The surface that the binder covers on this target, an acylphosphatase from Solirubrobacterales, is a greasy strand patch ringed by charge. Phenylalanines, a methionine and an isoleucine form the patch; lysines and arginines crowd its edges, with a few acidic residues at one end. Everything here about structure and binding is computed, and no assay stands behind it.

Target sequence: MARALRAIVHGRVQGVGFRAATVDRAVELGLLGWAKNQNDGTVAVHAEGDNAAVDALEAWLQEGPAAANVERVELVAAKVEGHEQFAVRGVPAGRFVVEPEAEGEGFLLWLELEDGWRRWRLTKPPSMVPADKRFAMLQDAAGDEPAPAGYVDAGLYEQGGRVAWPEAVERGHAVFVLHGQSLLGGFALQRTRGDGPGSGWFLIKRRDEFAVSR

Starting binder, the first current lead: ESRLDRFLRALDAFFEGVEDNPGLSFEEILRAFERLLRRYPDVFRDSDRRRAIFTRFARGMDDLSERFPDRFDLEDLDRLVSVFLEYLYGAEAQ

Here is the predicted structure of the unmutated complex.
């Protein structure tokens, strides 16, 4: 029987590896959900899974990793949301854009990185249904930018996993969080065989509180 | 009707066949796909056609995922894509 935990962790808990340690502990316990830095200096945690595992995480949060100084854990009522991973949230990565191709019937997904944009070509827009696997082609977009307007969706996006954002894309398995008008929550881009421009990828909505059922 | 147009219709028919025949094993599907690609080596020589070919294949893959979310795992889909990309880009290496 699954149960949910929502906790707000107070203290010196940001910038000390708290989110990464929480992810590690949650994964060890088989828990799903997320950990997020809040603007007020706290860390918010949502965890769902087996009752004993949830209890263990709750106890662990009272102490956290050695570098942290947890002053208080505030528990908030929560329901199971149907997560399929334990994600990091609140780590800014850049802007995202989904726009129609200037010519043809396809769409372009753009993710901003420190050294420029990355672009994938899609034939359908990204899906909020986790079962849908959008096939995408990574394009050579060196020096290119999205159009200034005419977007299907756009907004900020965040790193969604422990791997540093540029490296996650290079490894071919990038987990991220979209904050668009309609595209919300966790997504993954997973490369098939090959690398570089012309490689095929799958864009997949991750199950979370934003996912839509078909 | 151009050679490209004929290939694209055959590709559509391939995906329709997969959709209409849920009893086909993945290995049977992969063999049928390879046979299709081997019949049309000429369409892959022209890089100007690559976009149209990619677009039609990608549409078919997206449609399969939407209609049959549990029929194919990512490993199967990766194998089908890998064969496709070998043909799409293999002629360029020659």
């Amino acid at each position: 029987m699954a149960r949910a935990l929502r906790a707000i962790v107070h203290g010196r808990v940001q910038g000390v590896g708290f989110r990464a340690a929480t992810v590690d502990r949650a994964v060890e316990l088989g828990l799903l959900g997320w950990a997020k830095n809040q603007n007020d200096g706290t860390v918010a945690v949502h965890a769902e899974g087996d009752n004993a595992a949830v209890d263990a995480l709750e106890a662990w949060l009272q102490e956290g990793p050695a570098a942290a100084n947890v002053e208080r854990v505030e528990l908030v009522a929560a329901k199971v949301e149907g997560h399929e991973q334990f994600a990091v949230r609140g780590v800014p990565a850049g802007r995202f854009v989904v726009e129609p191709e200037a010519e043809g019937e396809g769409f372009l997904l753009w993710l901003e990185l420190e050294d420029g944009w990355r672009r994938w070509r899609l034939t359908k827009p990204p899906s909020m249904v986790p079962a849908d696997k959008r096939f995408a082609m990574l394009q050579d977009a060196a020096g290119d930018e999205p159009a200034p307007a005419g977007y299907v969706d756009a907004g900020l996006y965040e790193q969604g996993g422990r791997v540093a954002w540029p490296e996650a894309v290079e490894r071919g398995h990038a987990v991220f969080v979209l904050h668009g008008q309609s595209l919300l929550g966790g997504f993954a881009l997973q490369r098939t065989r090959g690398d570089g421009p012309g490689s095929g990828w799958f864009l997949i909505k991750r199950r979370d509180e934003f996912a839509v059922s078909r | 009707e151009s050679r490209l147009d004929r290939f694209l219709r055959a590709l559509d028919a391939f995906f329709e066949g997969v959709e209409d025949n849920p009893g086909l094993s993945f290995e049977e599907i992969l063999r049928a796909f390879e046979r299709l690609l081997r019949r049309y080596p000429d369409v892959f020589r022209d890089s100007d056609r690559r976009r149209a070919i990619f677009t039609r294949f990608a549409r078919g893959m997206d449609d399969l995922s939407e209609r049959f979310p549990d029929r194919f795992d990512l490993e199967d889909l990766d194998r089908l894509v890998s064969v496709f990309l070998e043909y799409l880009y293999g002629a360029e290496a020659q």

The binder is a small helical protein that docks through helices 4 and 5. On helix 4, Phe54 and Phe57 pack on the target's Phe135, while Asp62, Asp63 and Glu66 face its Lys124 and Arg134. On helix 5, Leu74 and Leu77 cover the target's Phe202. Each variant below is compared with the current lead, and its replacements are kept only if it is predicted to do better.

### Variant 1: positions 51 and 62

Q: How is the thermodynamic favourability of binding affected by Arg51 to Asn with Asp62 to Trp?

A: It is predicted to go down, by a large margin. In the lead, helix 4 places Arg51 in a salt bridge with the target's Glu101, and Asp62 beside Lys124 and Arg134. The variant has no reliable modelled placement, so its new contacts are unknown. Both replacements remove a charge that suits its surroundings, which may be the reason; the pair cannot be separated.

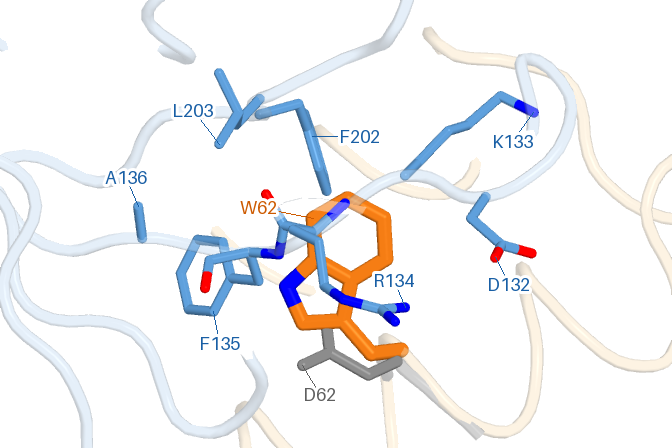
Asp62 to Trp laid onto the earlier design's pose, with the old side chain gray, the new one orange and target residues, including Arg134 and Phe135, blue. Throughout, dashed lines are the polar contacts of just the one model drawn; only those that persist from model to model count as bonds in the text.

### Variant 2: positions 74 and 78

Q: Assess whether the Leu74 to His, Asp78 to Pro variant is likely to gain or lose affinity for the target.

A: Likely to lose affinity, and heavily, by prediction. Leu74 on helix 5 packs on the target's Lys133, Phe202 and Ile204; Asp78 packs on Thr192 and hydrogen-bonds to the backbone of Arg193. The model finds no dependable pose for the variant. Histidine is more polar than leucine, and proline tends to break helices, so either could plausibly do the harm.

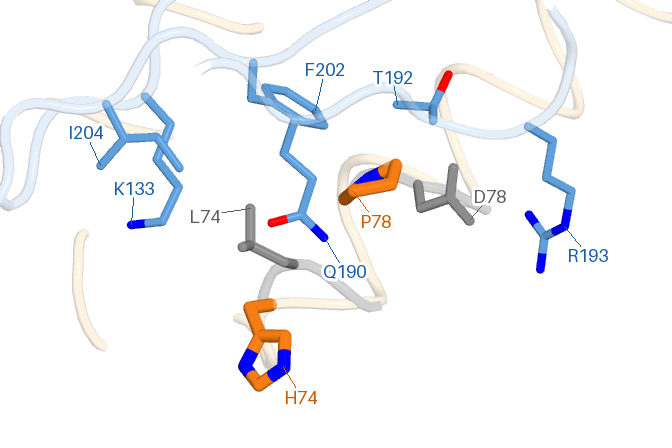
Leu74 to His and Asp78 to Pro laid onto the earlier design's pose, near the target's Thr192, Phe202 and Ile204.

### Variant 3: positions 66 and 78

Q: Is Glu66 to Met with Asp78 to Ser likely to strengthen binding?

A: No, it probably weakens it greatly, according to the prediction. Glu66 on helix 4 forms salt bridges with the target's Lys124 and Arg134, despite having Asp132 nearby. Methionine cannot replace that charge, a likely but unproven cause, since Asp78 changes too. Again the pose is too uncertain to read new contacts.

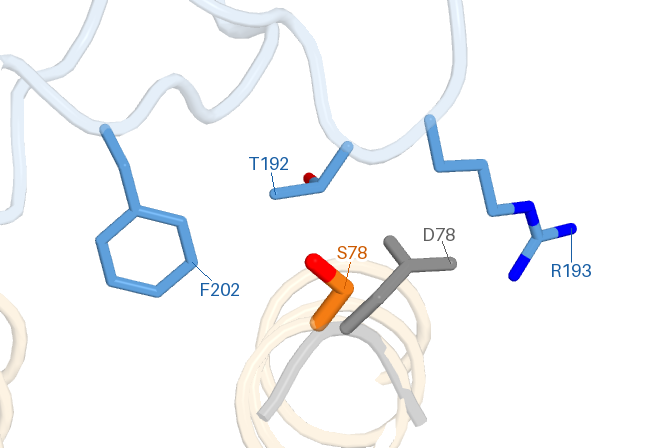
Close-up of Asp78 to Ser, with the target's Thr192, Arg193 and Phe202.

### Variant 4: positions 19 and 78

Q: Does the Glu19 to Arg, Asp78 to Ser variant bind the target less or more avidly than the current lead?

A: More avidly, by a large predicted margin, so both replacements join the lead. Residue 19, on helix 1, has no steady target contact before or after. Ser78 keeps the packing on Thr192 but loses the hydrogen bond to Arg193's backbone. The contacts do not account for so large a gain, and neither replacement can claim it. Serine at 78 also occurs in the previous variant, so it does not guarantee success.

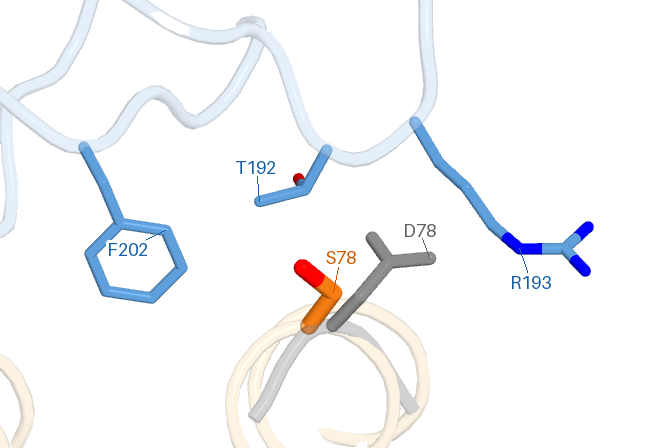
Close-up of Asp78 to Ser, with the target's Thr192, Arg193 and Phe202.

### Variant 5: position 81

Q: How is the thermodynamic favourability of binding affected by Val81 to Ala?

A: It is predicted to go up, a plain gain, and Ala81 is carried forward. This helix 5 residue gives up packing on the target's Thr192 but stays against Phe135 and Phe202. Nearby, Leu85 now packs on Phe135 and Glu86 forms a salt bridge with Arg193. The smaller side chain may let its neighbours settle closer.

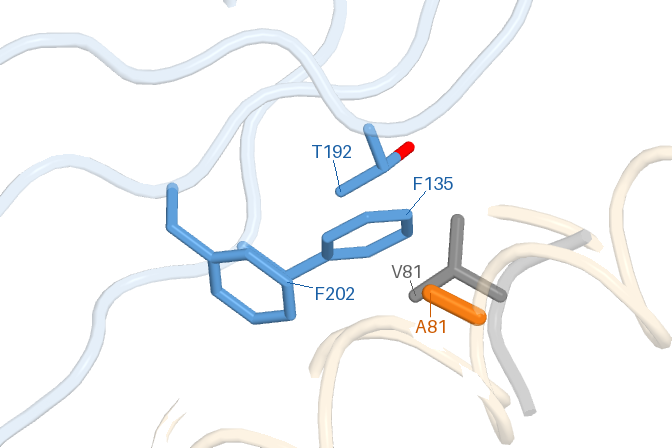
Close-up of Val81 to Ala, with the target's Phe135, Thr192 and Phe202.

### Variant 6: positions 59 and 66

Q: Assess whether the Arg59 to Glu, Glu66 to Tyr variant is likely to gain or lose affinity for the target.

A: Likely to lose affinity, with a large predicted drop. Both residues are on helix 4. Arg59 pairs with the target's Glu105, and its replacement puts like charges together there. Tyr66 loses the salt bridges to Lys124 and Arg134, keeping only a faint touch on Asp132. Lost charge pairing is a reasonable explanation, shared between the two.

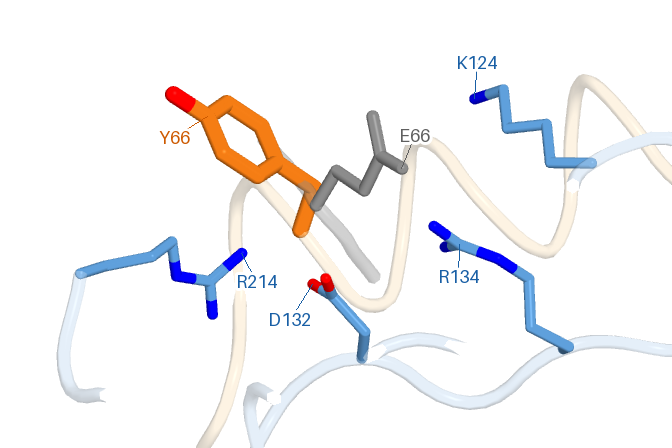
Close-up of Glu66 to Tyr, with the target's Lys124, Asp132, Arg134 and Arg214.

### Variant 7: positions 81 and 82

Q: Is Ala81 to Leu with Ser82 to Gly likely to strengthen binding?

A: No, the prediction is that it weakens binding greatly. Leu81 actually touches more of the target, adding Arg193 and Gly200 to Phe135 and Phe202, while Gly82 nearly loses Ser82's packing on Arg193. More contact is not better here: the bulk at 81 may crowd the interface, though glycine's flexibility in helix 5 could also contribute.

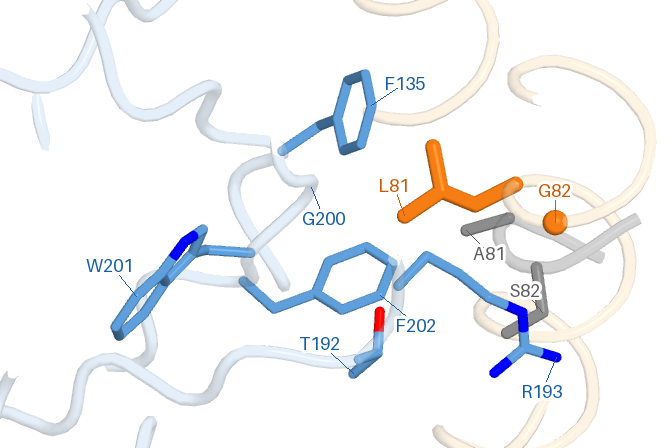
Close-up of Ala81 to Leu and Ser82 to Gly, with the target's Phe135, Arg193, Gly200 and Phe202.

### Variant 8: positions 57 and 62

Q: Does the Phe57 to Ser, Asp62 to Arg variant bind the target less or more avidly than the current lead?

A: Less avidly, by a wide predicted margin. Phe57 supplies aromatic packing on the target's Phe135, which serine is too small and polar to match. Arg62 would bring positive charge towards Lys124 and Arg134. Either change could hurt, and without a trustworthy pose the model cannot show which matters more.

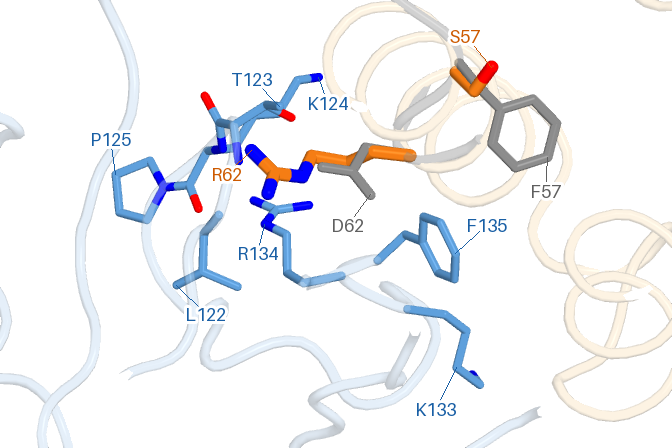
Phe57 to Ser and Asp62 to Arg laid onto the earlier design's pose, near the target's Lys124, Arg134 and Phe135.

### Variant 9: positions 62 and 86

Q: How is the thermodynamic favourability of binding affected by Asp62 to Asn with Glu86 to Asp?

A: It is predicted to go down sharply. Asn62 keeps the hydrogen bonds to Thr123 and to the backbone of Phe135, but not the packing on Lys124 and Arg134. Asp86 keeps Glu86's packing and salt bridge with Arg193. The loss of negative charge at 62 is therefore the likelier culprit, though the pairing leaves doubt.

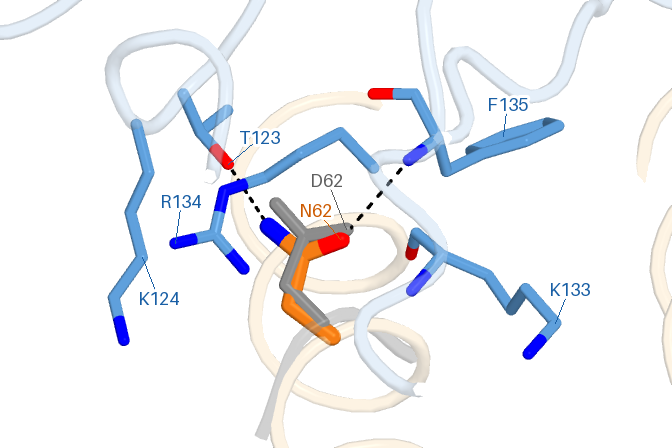
Close-up of Asp62 to Asn, with the target's Thr123, Lys124, Arg134 and Phe135.

### Variant 10: positions 86 and 89

Q: Assess whether the Glu86 to Met, Tyr89 to Glu variant is likely to gain or lose affinity for the target.

A: Likely to gain affinity, a plain predicted improvement, and both replacements enter the lead. On helix 5, Met86 still packs on the target's Arg193 but gives up the salt bridge, which Glu89 now makes instead. Tyr89's contacts with Gly198 disappear. Combining greasy packing with one well-placed charge may suit Arg193; the two effects are not separated.

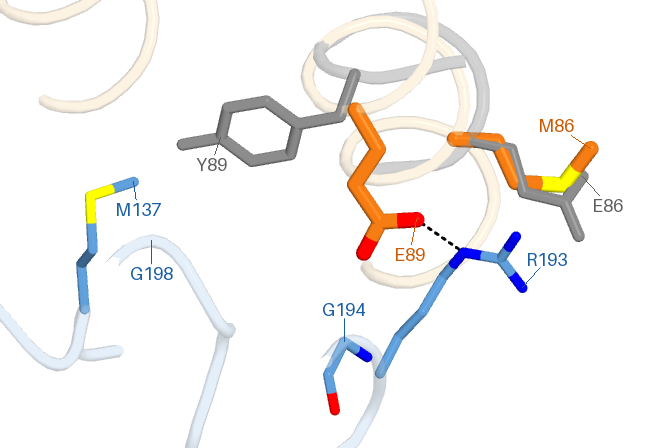
Close-up of Glu86 to Met and Tyr89 to Glu, with the target's Arg193 and Gly198.

### Variant 11: position 66

Q: Is Glu66 to His likely to strengthen binding?

A: No, it probably weakens it, a plain predicted loss. His66 gains a hydrogen bond to the target's Asp132 but gives up both salt bridges, to Lys124 and Arg134. As the only replacement, it ties the loss to this position: the negative charge appears worth more than relief from nearby Asp132.

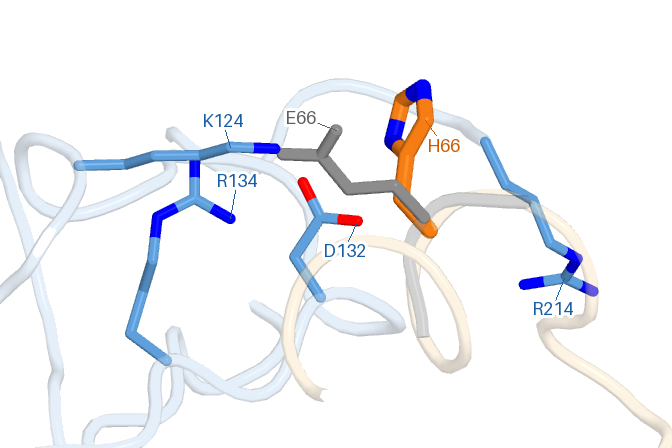
Close-up of Glu66 to His, with the target's Lys124, Asp132, Arg134 and Arg214.

### Variant 12: positions 51 and 66

Q: Does the Arg51 to Trp, Glu66 to Thr variant bind the target less or more avidly than the current lead?

A: Far less avidly, the model predicts. Trp51 packs on the target's Arg121 and Met137 but loses the salt bridge with Glu101. Thr66 hydrogen-bonds to Asp132, and its own backbone to Arg214, yet the pairing with Lys124 and Arg134 is gone. New contacts apparently do not repay the lost charges, whichever loss weighs more.

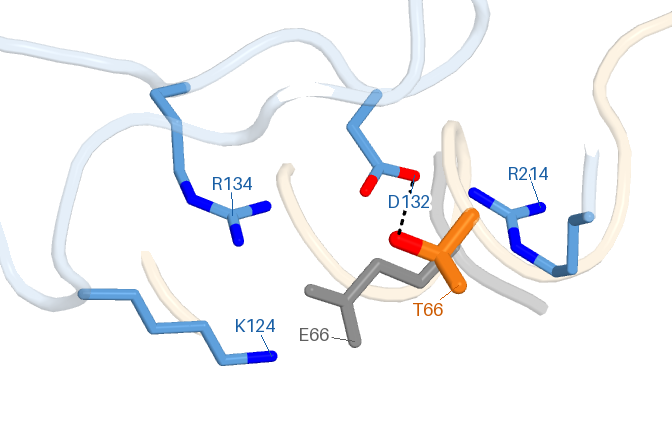
Close-up of Glu66 to Thr, with the target's Lys124, Asp132, Arg134 and Arg214.

### Variant 13: positions 66 and 86

Q: How is the thermodynamic favourability of binding affected by Glu66 to Tyr with Met86 to Pro?

A: It is predicted to go down by a large amount. Tyr66 moves to Arg214, through packing and a backbone hydrogen bond, and abandons the salt bridges. Pro86 loses Met86's packing on Arg193. Missing charge at 66 and a helix-breaking proline at 86 are both plausible causes.

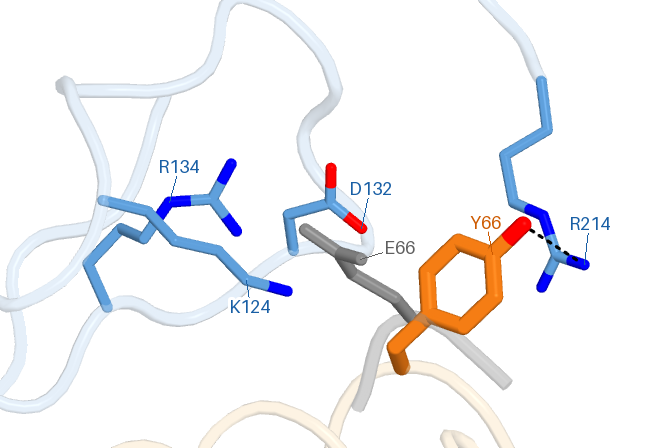
Close-up of Glu66 to Tyr, with the target's Lys124, Asp132, Arg134 and Arg214.

### Variant 14: positions 62 and 89

Q: Assess whether the Asp62 to Trp, Glu89 to Tyr variant is likely to gain or lose affinity for the target.

A: Likely to lose affinity, again by a large predicted margin. The variant exchanges two acids for aromatics: Asp62 beside Lys124 and Arg134, and Glu89 in its salt bridge with Arg193. Removing negative charge from such basic surroundings may explain the drop, but no firm pose emerges to test that.

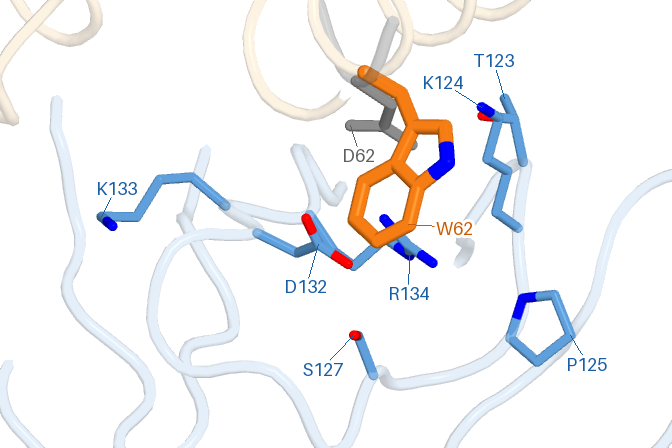
Asp62 to Trp laid onto the earlier design's pose, near the target's Lys124, Asp132 and Arg134.

### Variant 15: position 10

Q: Is Ala10 to Arg likely to strengthen binding?

A: No, it is probably neutral by prediction, and the lead keeps Ala10. The residue lies on helix 1, with no steady target contact before or after, which fits the flat result. Phe54 loses its packing on the target's Ala136, with no evident cost.

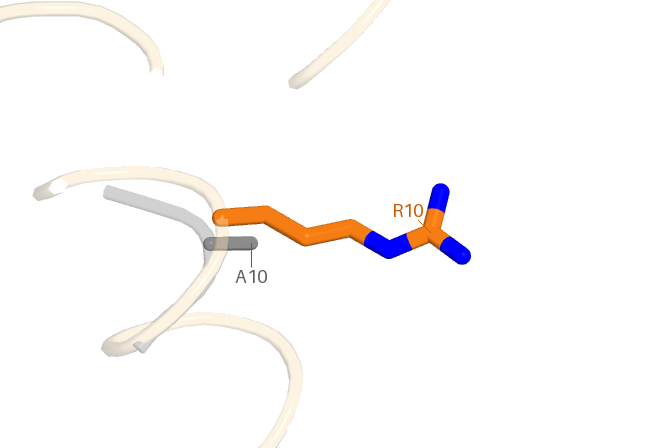
Close-up of Ala10 to Arg, where no target residue is close enough to be drawn.

### The final design

The best design overall is the lead set by variant 10. It carries Arg19, Ser78, Ala81, Met86 and Glu89, and is predicted to bind far better than the starting binder.

Final sequence: ESRLDRFLRALDAFFEGVRDNPGLSFEEILRAFERLLRRYPDVFRDSDRRRAIFTRFARGMDDLSERFPDRFDLEDLSRLASVFLMYLEGAEAQ

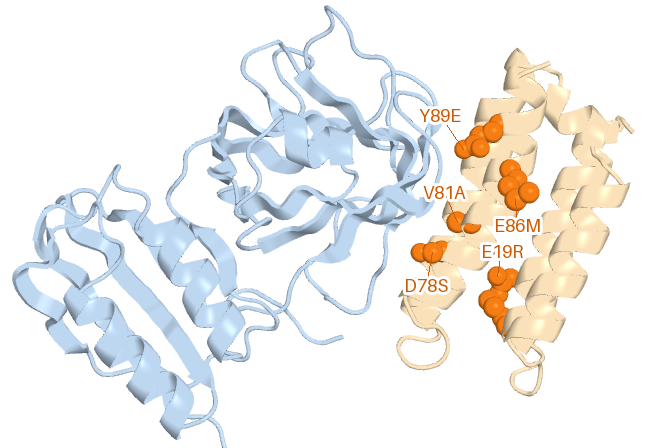
The whole final complex, with the target pale blue, the binder pale orange and the side chains that differ from the start shown as orange spheres.

### What this target wants from a binder

The predictions favor acids on helix 4 facing the target's Lys124 and Arg134. Glu66 has the clearest support: histidine alone weakens predicted binding, and methionine, tyrosine and threonine all appear in losing pairs. Asp62 looks similar, since tryptophan, arginine and asparagine all lose there, though always alongside another replacement. Arg51 and Arg59 suit the acidic Glu101 and Glu105, with the same caution about pairs.

The strand patch around Phe135 and Phe202 calls for greasy side chains, such as Phe54, Phe57, Leu74 and Leu77. Position 81 is where small wins: alanine beats valine on its own, and leucine loses in a pair. Near Arg193, Met86 with Glu89 is the favored combination, and proline at 86 is best avoided. Arg19 and Ser78 came in together, so their separate worth stays open. Position 10, away from the interface, offers little.